# Editing a minibinder against a bacterial imine deaminase

The target is a bacterial reactive intermediate/imine deaminase. The site spans helices and neighbouring loops, where charged side chains lie among a few nonpolar ones.

Target sequence: MEGRQVIRPETYPYFGLPYSPGILTGDTLYIAGHLGRDPASINLVSGGIEAETRQSLANIREVLLAAGMDFENVVSVTAYIVDIGEFATFNEVYREYFPEDPPARATVQVAALNVGARVELQMIAVR

Starting minibinder, 65 residues: MEIKVVFFEIGTHLRADVFIEKNGRKKVLGIERYPLPDTDEGVEDLKERAHDLSIEAYLKHAASR

This is the structural model for those sequences.
């Protein structure tokens, strides 16, 4: 696939794990699933799904900015949560970043997420 | 509409979310981070400076788009 570019923001540390934070091909940015990790410590932020959602969105924004995009470019979101009973709390935070004309979205409950996370967000953006 | 800032202390950093309220809804416009000082007094001083700095960062970003 021609024009494939790895997007790796300087503000997000990697440990050589086998995935790219973002892949830009043509006008389309594929954003890896992001947890609510503190980029300074790499530990999951405290505060449950509310804090983790805020941090996951902040981490994704760094990928968007590195590709010359922002939240308005997001067209598709997949949200993975470990407890669907926390959906309302997730949704209240999420709405602060997509208040108008939100992207297409799926939200699904999964059995577990890495490092005991409450939420993971995966996105596609287009410029 | 008035641009506002809310702060979160996350680990070793102060996070500042720049936002507006429109029709009773919050819309996040920008996200900034600043290293936290070691004292509560230093944190309060940082918040005063970070308020204006974070709005400035958003305005520069918006103007470049």
């Amino acid at each position: 696939m021609e024009g494939r570019q790895v997007i790796r923001p300087e503000t997000y540390p990697y440990f050589g794990l086998p995935y790219s934070p973002g892949i830009l091909t043509g006008d389309t940015l594929y954003i890896a699933g992001h947890l609510g990790r503190d980029p300074a410590s790499i530990n999951l932020v405290s505060g449950g799904i509310e804090a983790e959602t805020r941090q996951s969105l902040a981490n994704i924004r760094e990928v968007l900015l590195a590709a010359g995009m922002d939240f308005e470019n997001v067209v598709s979101v997949t949200a993975y949560i470990v407890d669907i009973g926390e959906f309302a709390t997730f949704n209240e935070v999420y709405r602060e970043y997509f208040p108008e004309d939100p992207p297409a979205r799926a939200t699904v409950q999964v059995a577990a997420l890495n490092v005991g996370a409450r939420v993971e967000l995966q996105m596609i953006a287009v410029r | 509409m008035e641009i506002k800032v809310v702060f979160f202390e996350i680990g070793t950093h102060l996070r500042a979310d720049v936002f507006i309220e429109k029709n009773g809804r919050k819309k996040v416009l920008g996200i900034e981070r600043y290293p936290l000082p070691d004292t509560d007094e230093g944190v309060e001083d940082l918040k005063e400076r970070a308020h204006d700095l974070s709005i400035e960062a958003y305005l520069k970003h918006a103007a470049s788009r």

The binder presents three strands and a helix. Its first two strands meet the target's Asp38, Arg54 and Tyr97, its third runs past the target's Glu96 and Glu100, and its helical end reaches the target's Asp70 and Glu72.

Each trial edits the incumbent, the best design so far, and is judged against it. All structures and outcomes express how a predictive model sees the interface, and none is a laboratory measurement.

## Trial 1

Changing Phe8 to Asp and Gly30 to Tyr is predicted to impair binding severely. Phe8 rests against the target's Arg54, while Gly30 only grazes the target's Arg61. The variant cannot be placed reliably, so lost aromatic packing and crowding by the tyrosine both remain possible causes.

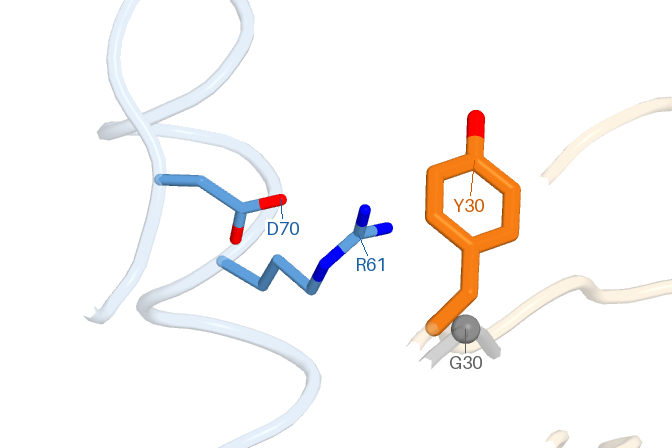
Gly30 to Tyr near the target's Arg61 and Asp70, with the old residue gray, the new one orange and the target's residues blue. Dashes in these pictures mark polar contacts in a single prediction; the discussion ignores those that don't recur across predictions.

## Trial 2

Ile10 to Phe with His13 to Asn is far inferior by the score. In the incumbent, Ile10 lies against the target's Asp38 and His13 brushes the target's Ala40. No dependable complex emerges, and these modest contacts do not explain so large a loss.

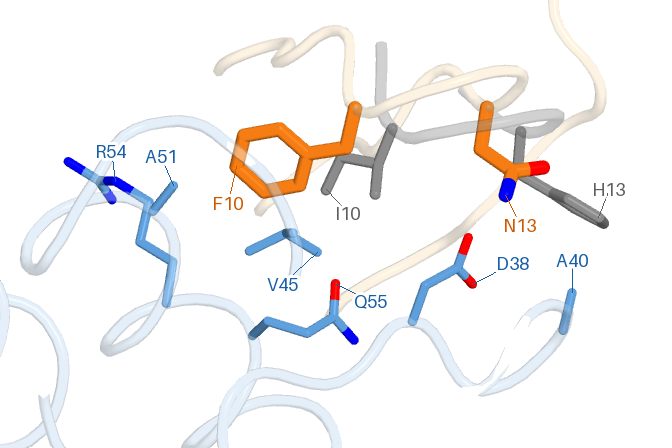
Ile10 to Phe and His13 to Asn, with the target's Asp38, Ala40, Val45 and Arg54.

## Trial 3

Arg15 to Lys and Arg25 to Pro are predicted to diminish binding greatly. Arg15 hydrogen-bonds to the target's Tyr97 and Arg54 backbone, while Arg25 sits near the target's similarly charged Arg95. The variant's placement is uncertain. Proline removes that charge but lacks a backbone NH, and may disrupt the third strand.

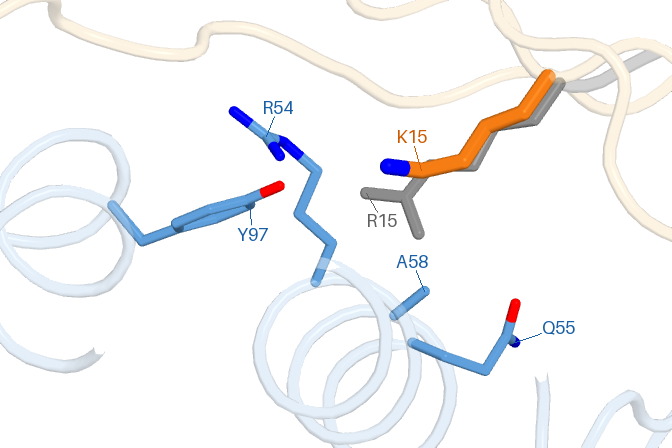
Arg15 to Lys, overlaid on the incumbent's pose, with the target's Arg54, Gln55, Ala58 and Tyr97.

## Trial 4

Val6 to Gln with Arg33 to Gln is predicted to boost binding, and both edits are carried forward. Position 6 makes no consistent target contact before or after. Position 33 gives up a salt bridge to the target's Asp38 and contact with its Pro39, and instead hydrogen-bonds to its Gln55.

Meanwhile, the binder's Thr12 gains backbone and side-chain hydrogen bonds to Asp38, and Ile10 settles against the target's Arg54. Withdrawing the long arginine may free Asp38 for the binder's loop, although neither edit is tested alone.

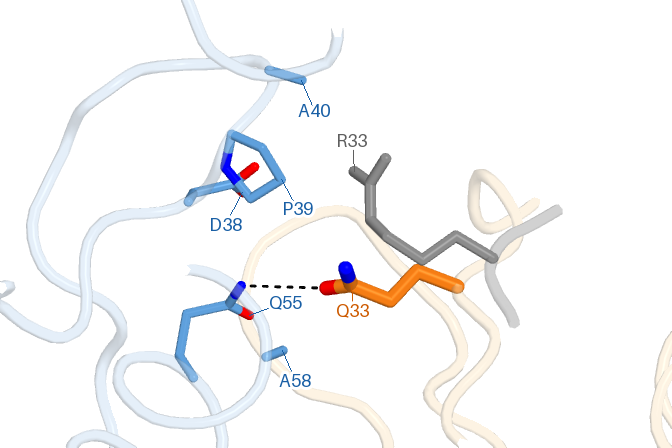
Arg33 to Gln, with the target's Asp38, Pro39 and Gln55.

## Trial 5

Changing both Phe8 and Thr12 to Tyr gives a design that is inferior by the score. Tyr8 keeps the packing against the target's Arg54 and adds a hydrogen bond to it. Tyr12 retains only the backbone bond to the target's Asp38 and leans on the target's Ser41 instead. Losing threonine's close fit to the carboxylate may outweigh the new bond.

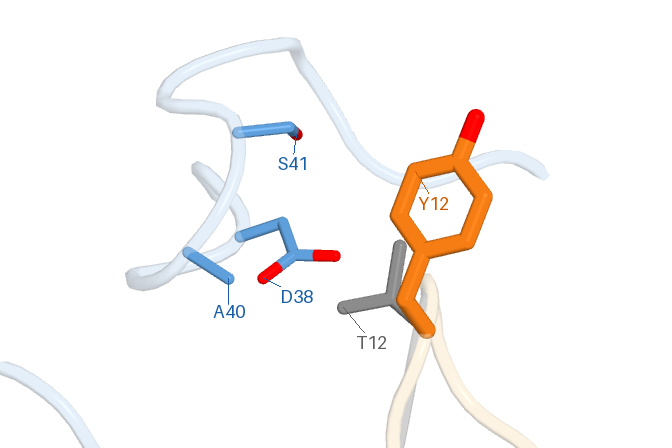
Thr12 to Tyr, with the target's Asp38, Ala40 and Ser41.

## Trial 6

Lys22 to Glu with Arg25 to Leu is predicted to impair binding sharply. Lys22 forms a salt bridge with the target's Glu100, which a glutamate would be expected to repel. Leucine removes a positive charge near the target's Arg95, yet the pair yields no trustworthy bound structure.

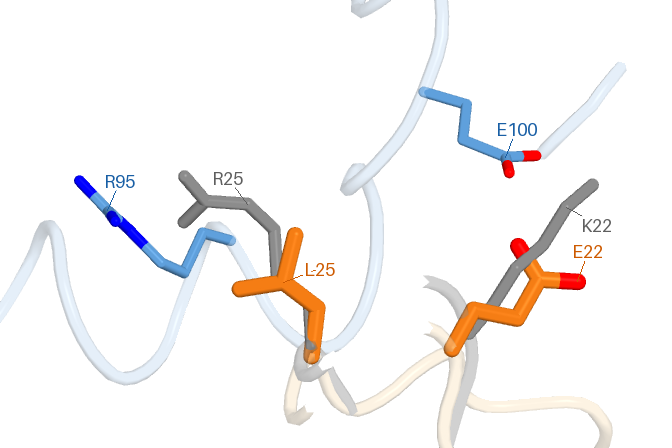
Lys22 to Glu and Arg25 to Leu, overlaid on the incumbent's pose, with the target's Arg95 and Glu100.

## Trial 7

Gly11 to Ile with Thr12 to Tyr is far inferior by the score. Both lie in the loop that holds the target's Asp38, and the variant has no convincing placement. Tyr12 also featured in the milder loss of trial 5, so a branched residue at position 11 may add strain to a turn that suits glycine.

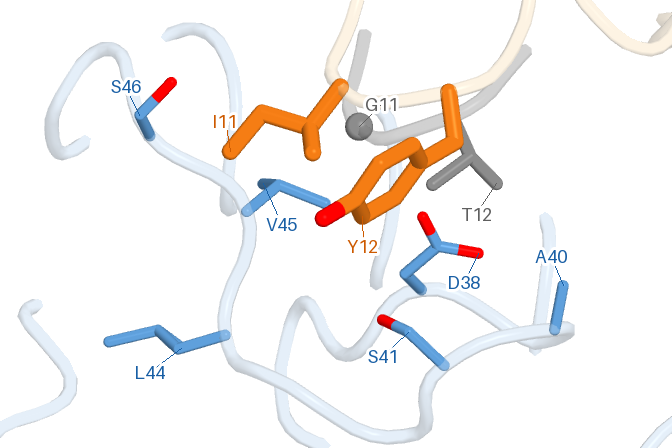
Gly11 to Ile and Thr12 to Tyr, overlaid on the incumbent's pose, with the target's Asp38, Ser41 and Val45.

## Trial 8

Phe8 to Asp and Val28 to Gly are predicted to diminish binding greatly. Despite its complementary charge, Asp8 makes no lasting contact with the target's Arg54. Gly28 keeps the backbone hydrogen bond to the target's Glu96 but loses valine's packing against that residue and the adjacent Tyr97.

The binder also loses Ile10's packing and Asp17's salt bridge with Arg54, along with Arg15's bond to Tyr97. This suggests that one or both nonpolar side chains help seat the surrounding sheet.

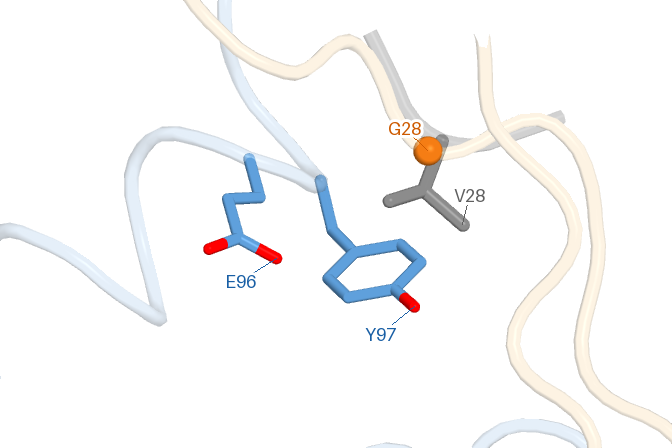
Val28 to Gly, with the target's Glu96 and Tyr97.

## Trial 9

With Lys22 to Glu and Arg65 to Gln, the design is inferior by the score. The salt bridge to the target's Glu100 becomes a pairing of like charges, and the one to the target's Glu72 fades to a glancing contact. His13 gains packing against the target's Ala40, apparently too little to compensate.

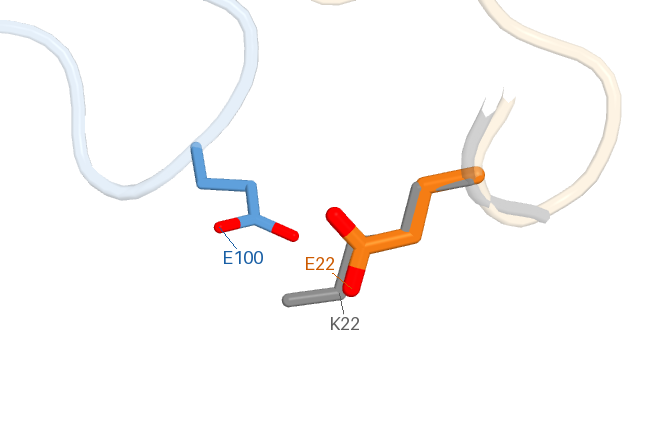
Lys22 to Glu, with the target's Glu100.

## Trial 10

Arg15 to Glu with His61 to Arg is predicted to impair binding. Glu15 still hydrogen-bonds to the target's Tyr97 but lets go of its Arg54. The binder's position 61 trades a hydrogen bond to the target's Asp70 for contact with the target's Leu65. It also brings a positive charge beside the target's own Arg61, a plausible penalty.

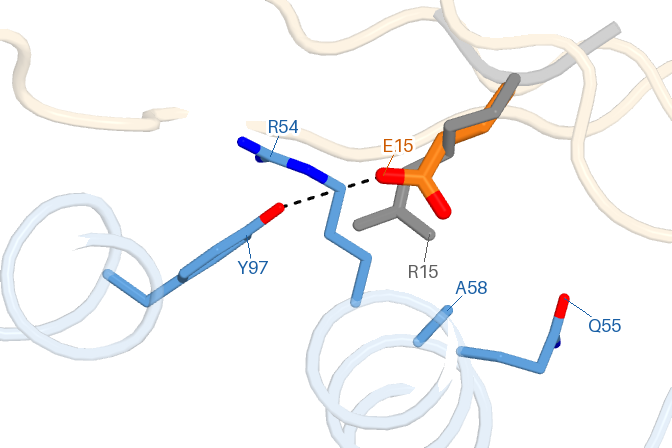
Arg15 to Glu, with the target's Arg54, Gln55, Ala58 and Tyr97.

## Trial 11

Asp17 to Pro with Val28 to Ser is far inferior by the score. Asp17 pairs with the target's Arg54 and hydrogen-bonds to its Tyr97, a residue that Val28 also lies against. No reliable complex is predicted. Proline probably disturbs the strand as well as removing the carboxylate, and serine offers little nonpolar surface.

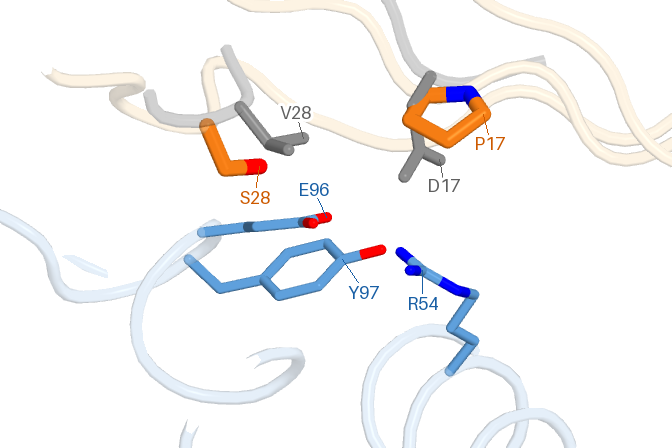
Asp17 to Pro and Val28 to Ser, overlaid on the incumbent's pose, with the target's Arg54, Glu96 and Tyr97.

## Trial 12

Phe8 to Tyr and Lys26 to Arg are predicted to diminish binding sharply. The binder shifts, losing Phe8's packing against the target's Arg54 and Lys26's salt bridge to the target's Glu96, and neither replacement finds a stable partner. Since Tyr8 kept its contact in trial 5, suspicion falls more on Arg26.

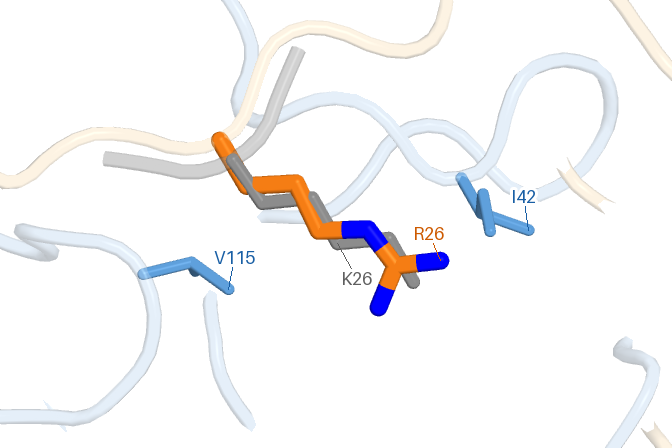
Lys26 to Arg, with the old binder overlaid on the new pose near the target's Ile42 and Val115.

## Trial 13

Ile10 to Met with Arg15 to Gln is about level by the score, so the incumbent stays. Met10 keeps contact with the target's Val45 and Arg54 and reaches its Gln55, while Gln15 loses arginine's hydrogen bonds. The binder's His13 now touches the target's Asp38 and replaces Gln33 in bonding to Gln55. Arg15 therefore seems dispensable, at least alongside these new contacts.

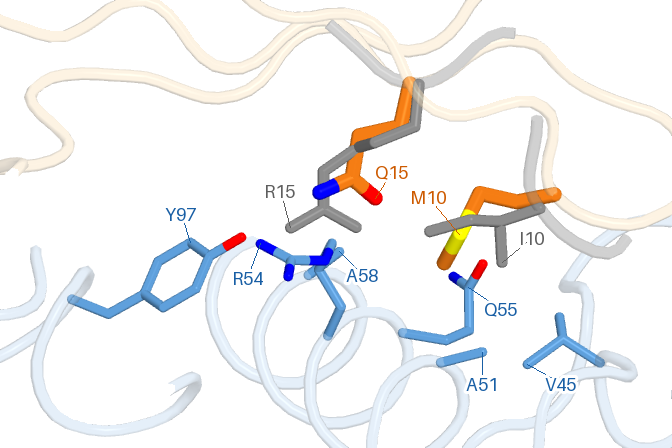
Ile10 to Met and Arg15 to Gln, with the target's Val45, Arg54, Gln55 and Tyr97.

## Trial 14

Ile10 to Leu with Gly11 to Ile is predicted to impair binding severely. Ile10 nestles against the target's Val45 and Arg54, whereas Gly11 hardly meets the target. As in trial 7, a design carrying Ile11 cannot be placed with confidence, which hints that glycine matters for the loop's shape.

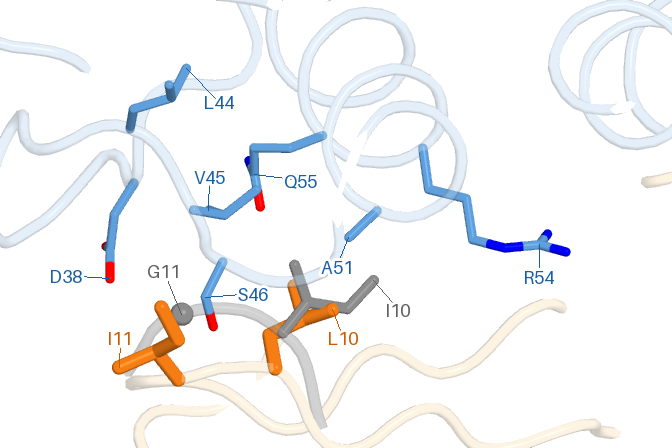
Ile10 to Leu and Gly11 to Ile, overlaid on the incumbent's pose, with the target's Asp38, Val45 and Arg54.

## Trial 15

Arg15 to Ile with Lys26 to Gly is far inferior by the score. The edits remove side chains that bond to the target's Arg54, Tyr97 and Glu96, and the resulting pose is uncertain. Given the tolerance for Gln15, losing Lys26's salt bridge to Glu96 seems the likelier cause, though isoleucine may contribute.

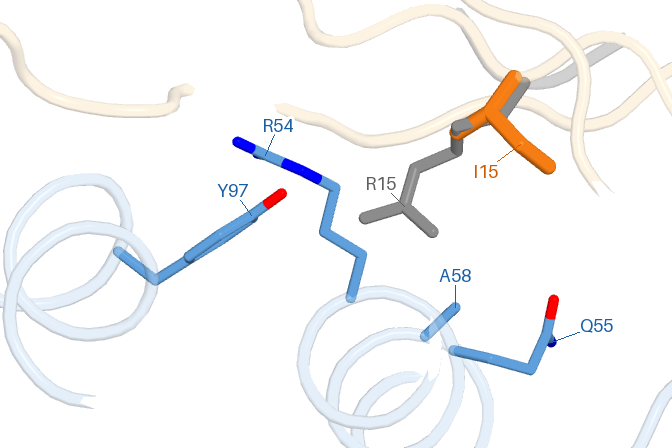
Arg15 to Ile, overlaid on the incumbent's pose, with the target's Arg54, Gln55, Ala58 and Tyr97.

## Trial 16

Arg15 to His with His61 to Glu is superior by the score, and this design becomes the incumbent. His15 merely skims the target's Arg54 and Ala58. Glu61 gives up the hydrogen bond to the target's Asp70, now a nearby like charge, but forms a salt bridge with the target's Arg61. The binder's Lys27 also gains packing against the target's Glu100.

Together with trial 10, this suggests that the binder's position 61 suits an acid better than a base, although position 15 changes in both trials.

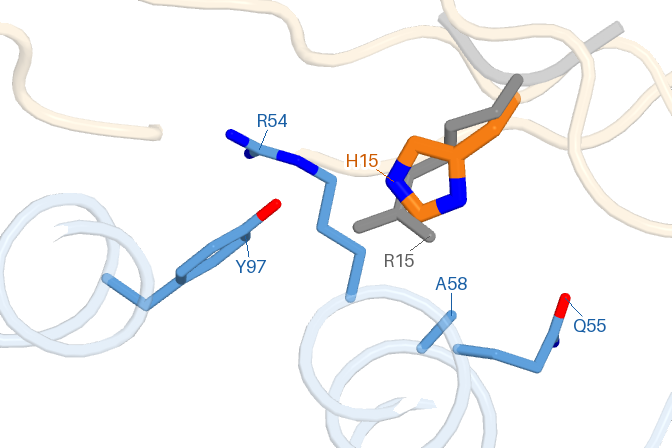
Arg15 to His, with the target's Arg54, Gln55, Ala58 and Tyr97.

## Trial 17

Thr12 to Lys and Lys26 to Arg are predicted to diminish binding greatly. Lys12 keeps the packing and backbone bond to the target's Asp38 but loses the side-chain bond, although His13 gains one to that aspartate. Arg26 touches the target's Glu96 without the salt bridge, and Ile31 loses a backbone bond to the target's Arg61. With trial 12, this hints that positive charge alone is not enough at position 26.

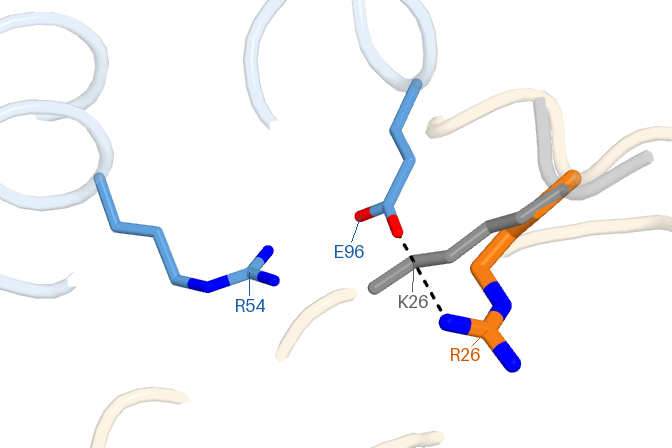
Lys26 to Arg, with the target's Arg54 and Glu96.

## The resulting design

The best design comes from trial 16 and carries Val6 to Gln, Arg15 to His, Arg33 to Gln and His61 to Glu. It is far superior to the start by the score, and its interface is predicted with confidence.

Final sequence: MEIKVQFFEIGTHLHADVFIEKNGRKKVLGIEQYPLPDTDEGVEDLKERAHDLSIEAYLKEAASR

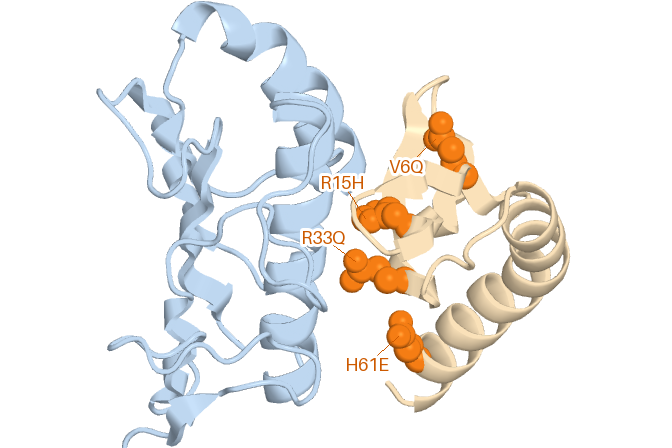
The final complex, with the target pale blue, the binder pale orange and the side chains that differ from the start as orange spheres.

The predictions favor a nonpolar centre on the binder's sheet: Phe8 and Ile10 against the target's Arg54, and Val28 and Ile31 against its Tyr97. The binder's Asp17 links those two target residues through polar bonds. In the loop, the preference is for a flexible Gly11 and a small hydroxyl-bearing Thr12 facing the target's Asp38, with a neutral Gln33 nearby reaching the target's Gln55.

Around the rim, the predictions favor complementary charges: Lys26 for the target's Glu96, Lys22 and Lys27 for its Glu100, Glu61 for its Arg61, and Arg65 for its Asp70 and Glu72. The binder's position 15 need not be arginine. Because every edit came paired, the cautions are inferences, but the predicted losses argue against proline in the strands, bulky residues in the loop, stripping the central nonpolar side chains, replacing Lys26 and putting an acid at position 22.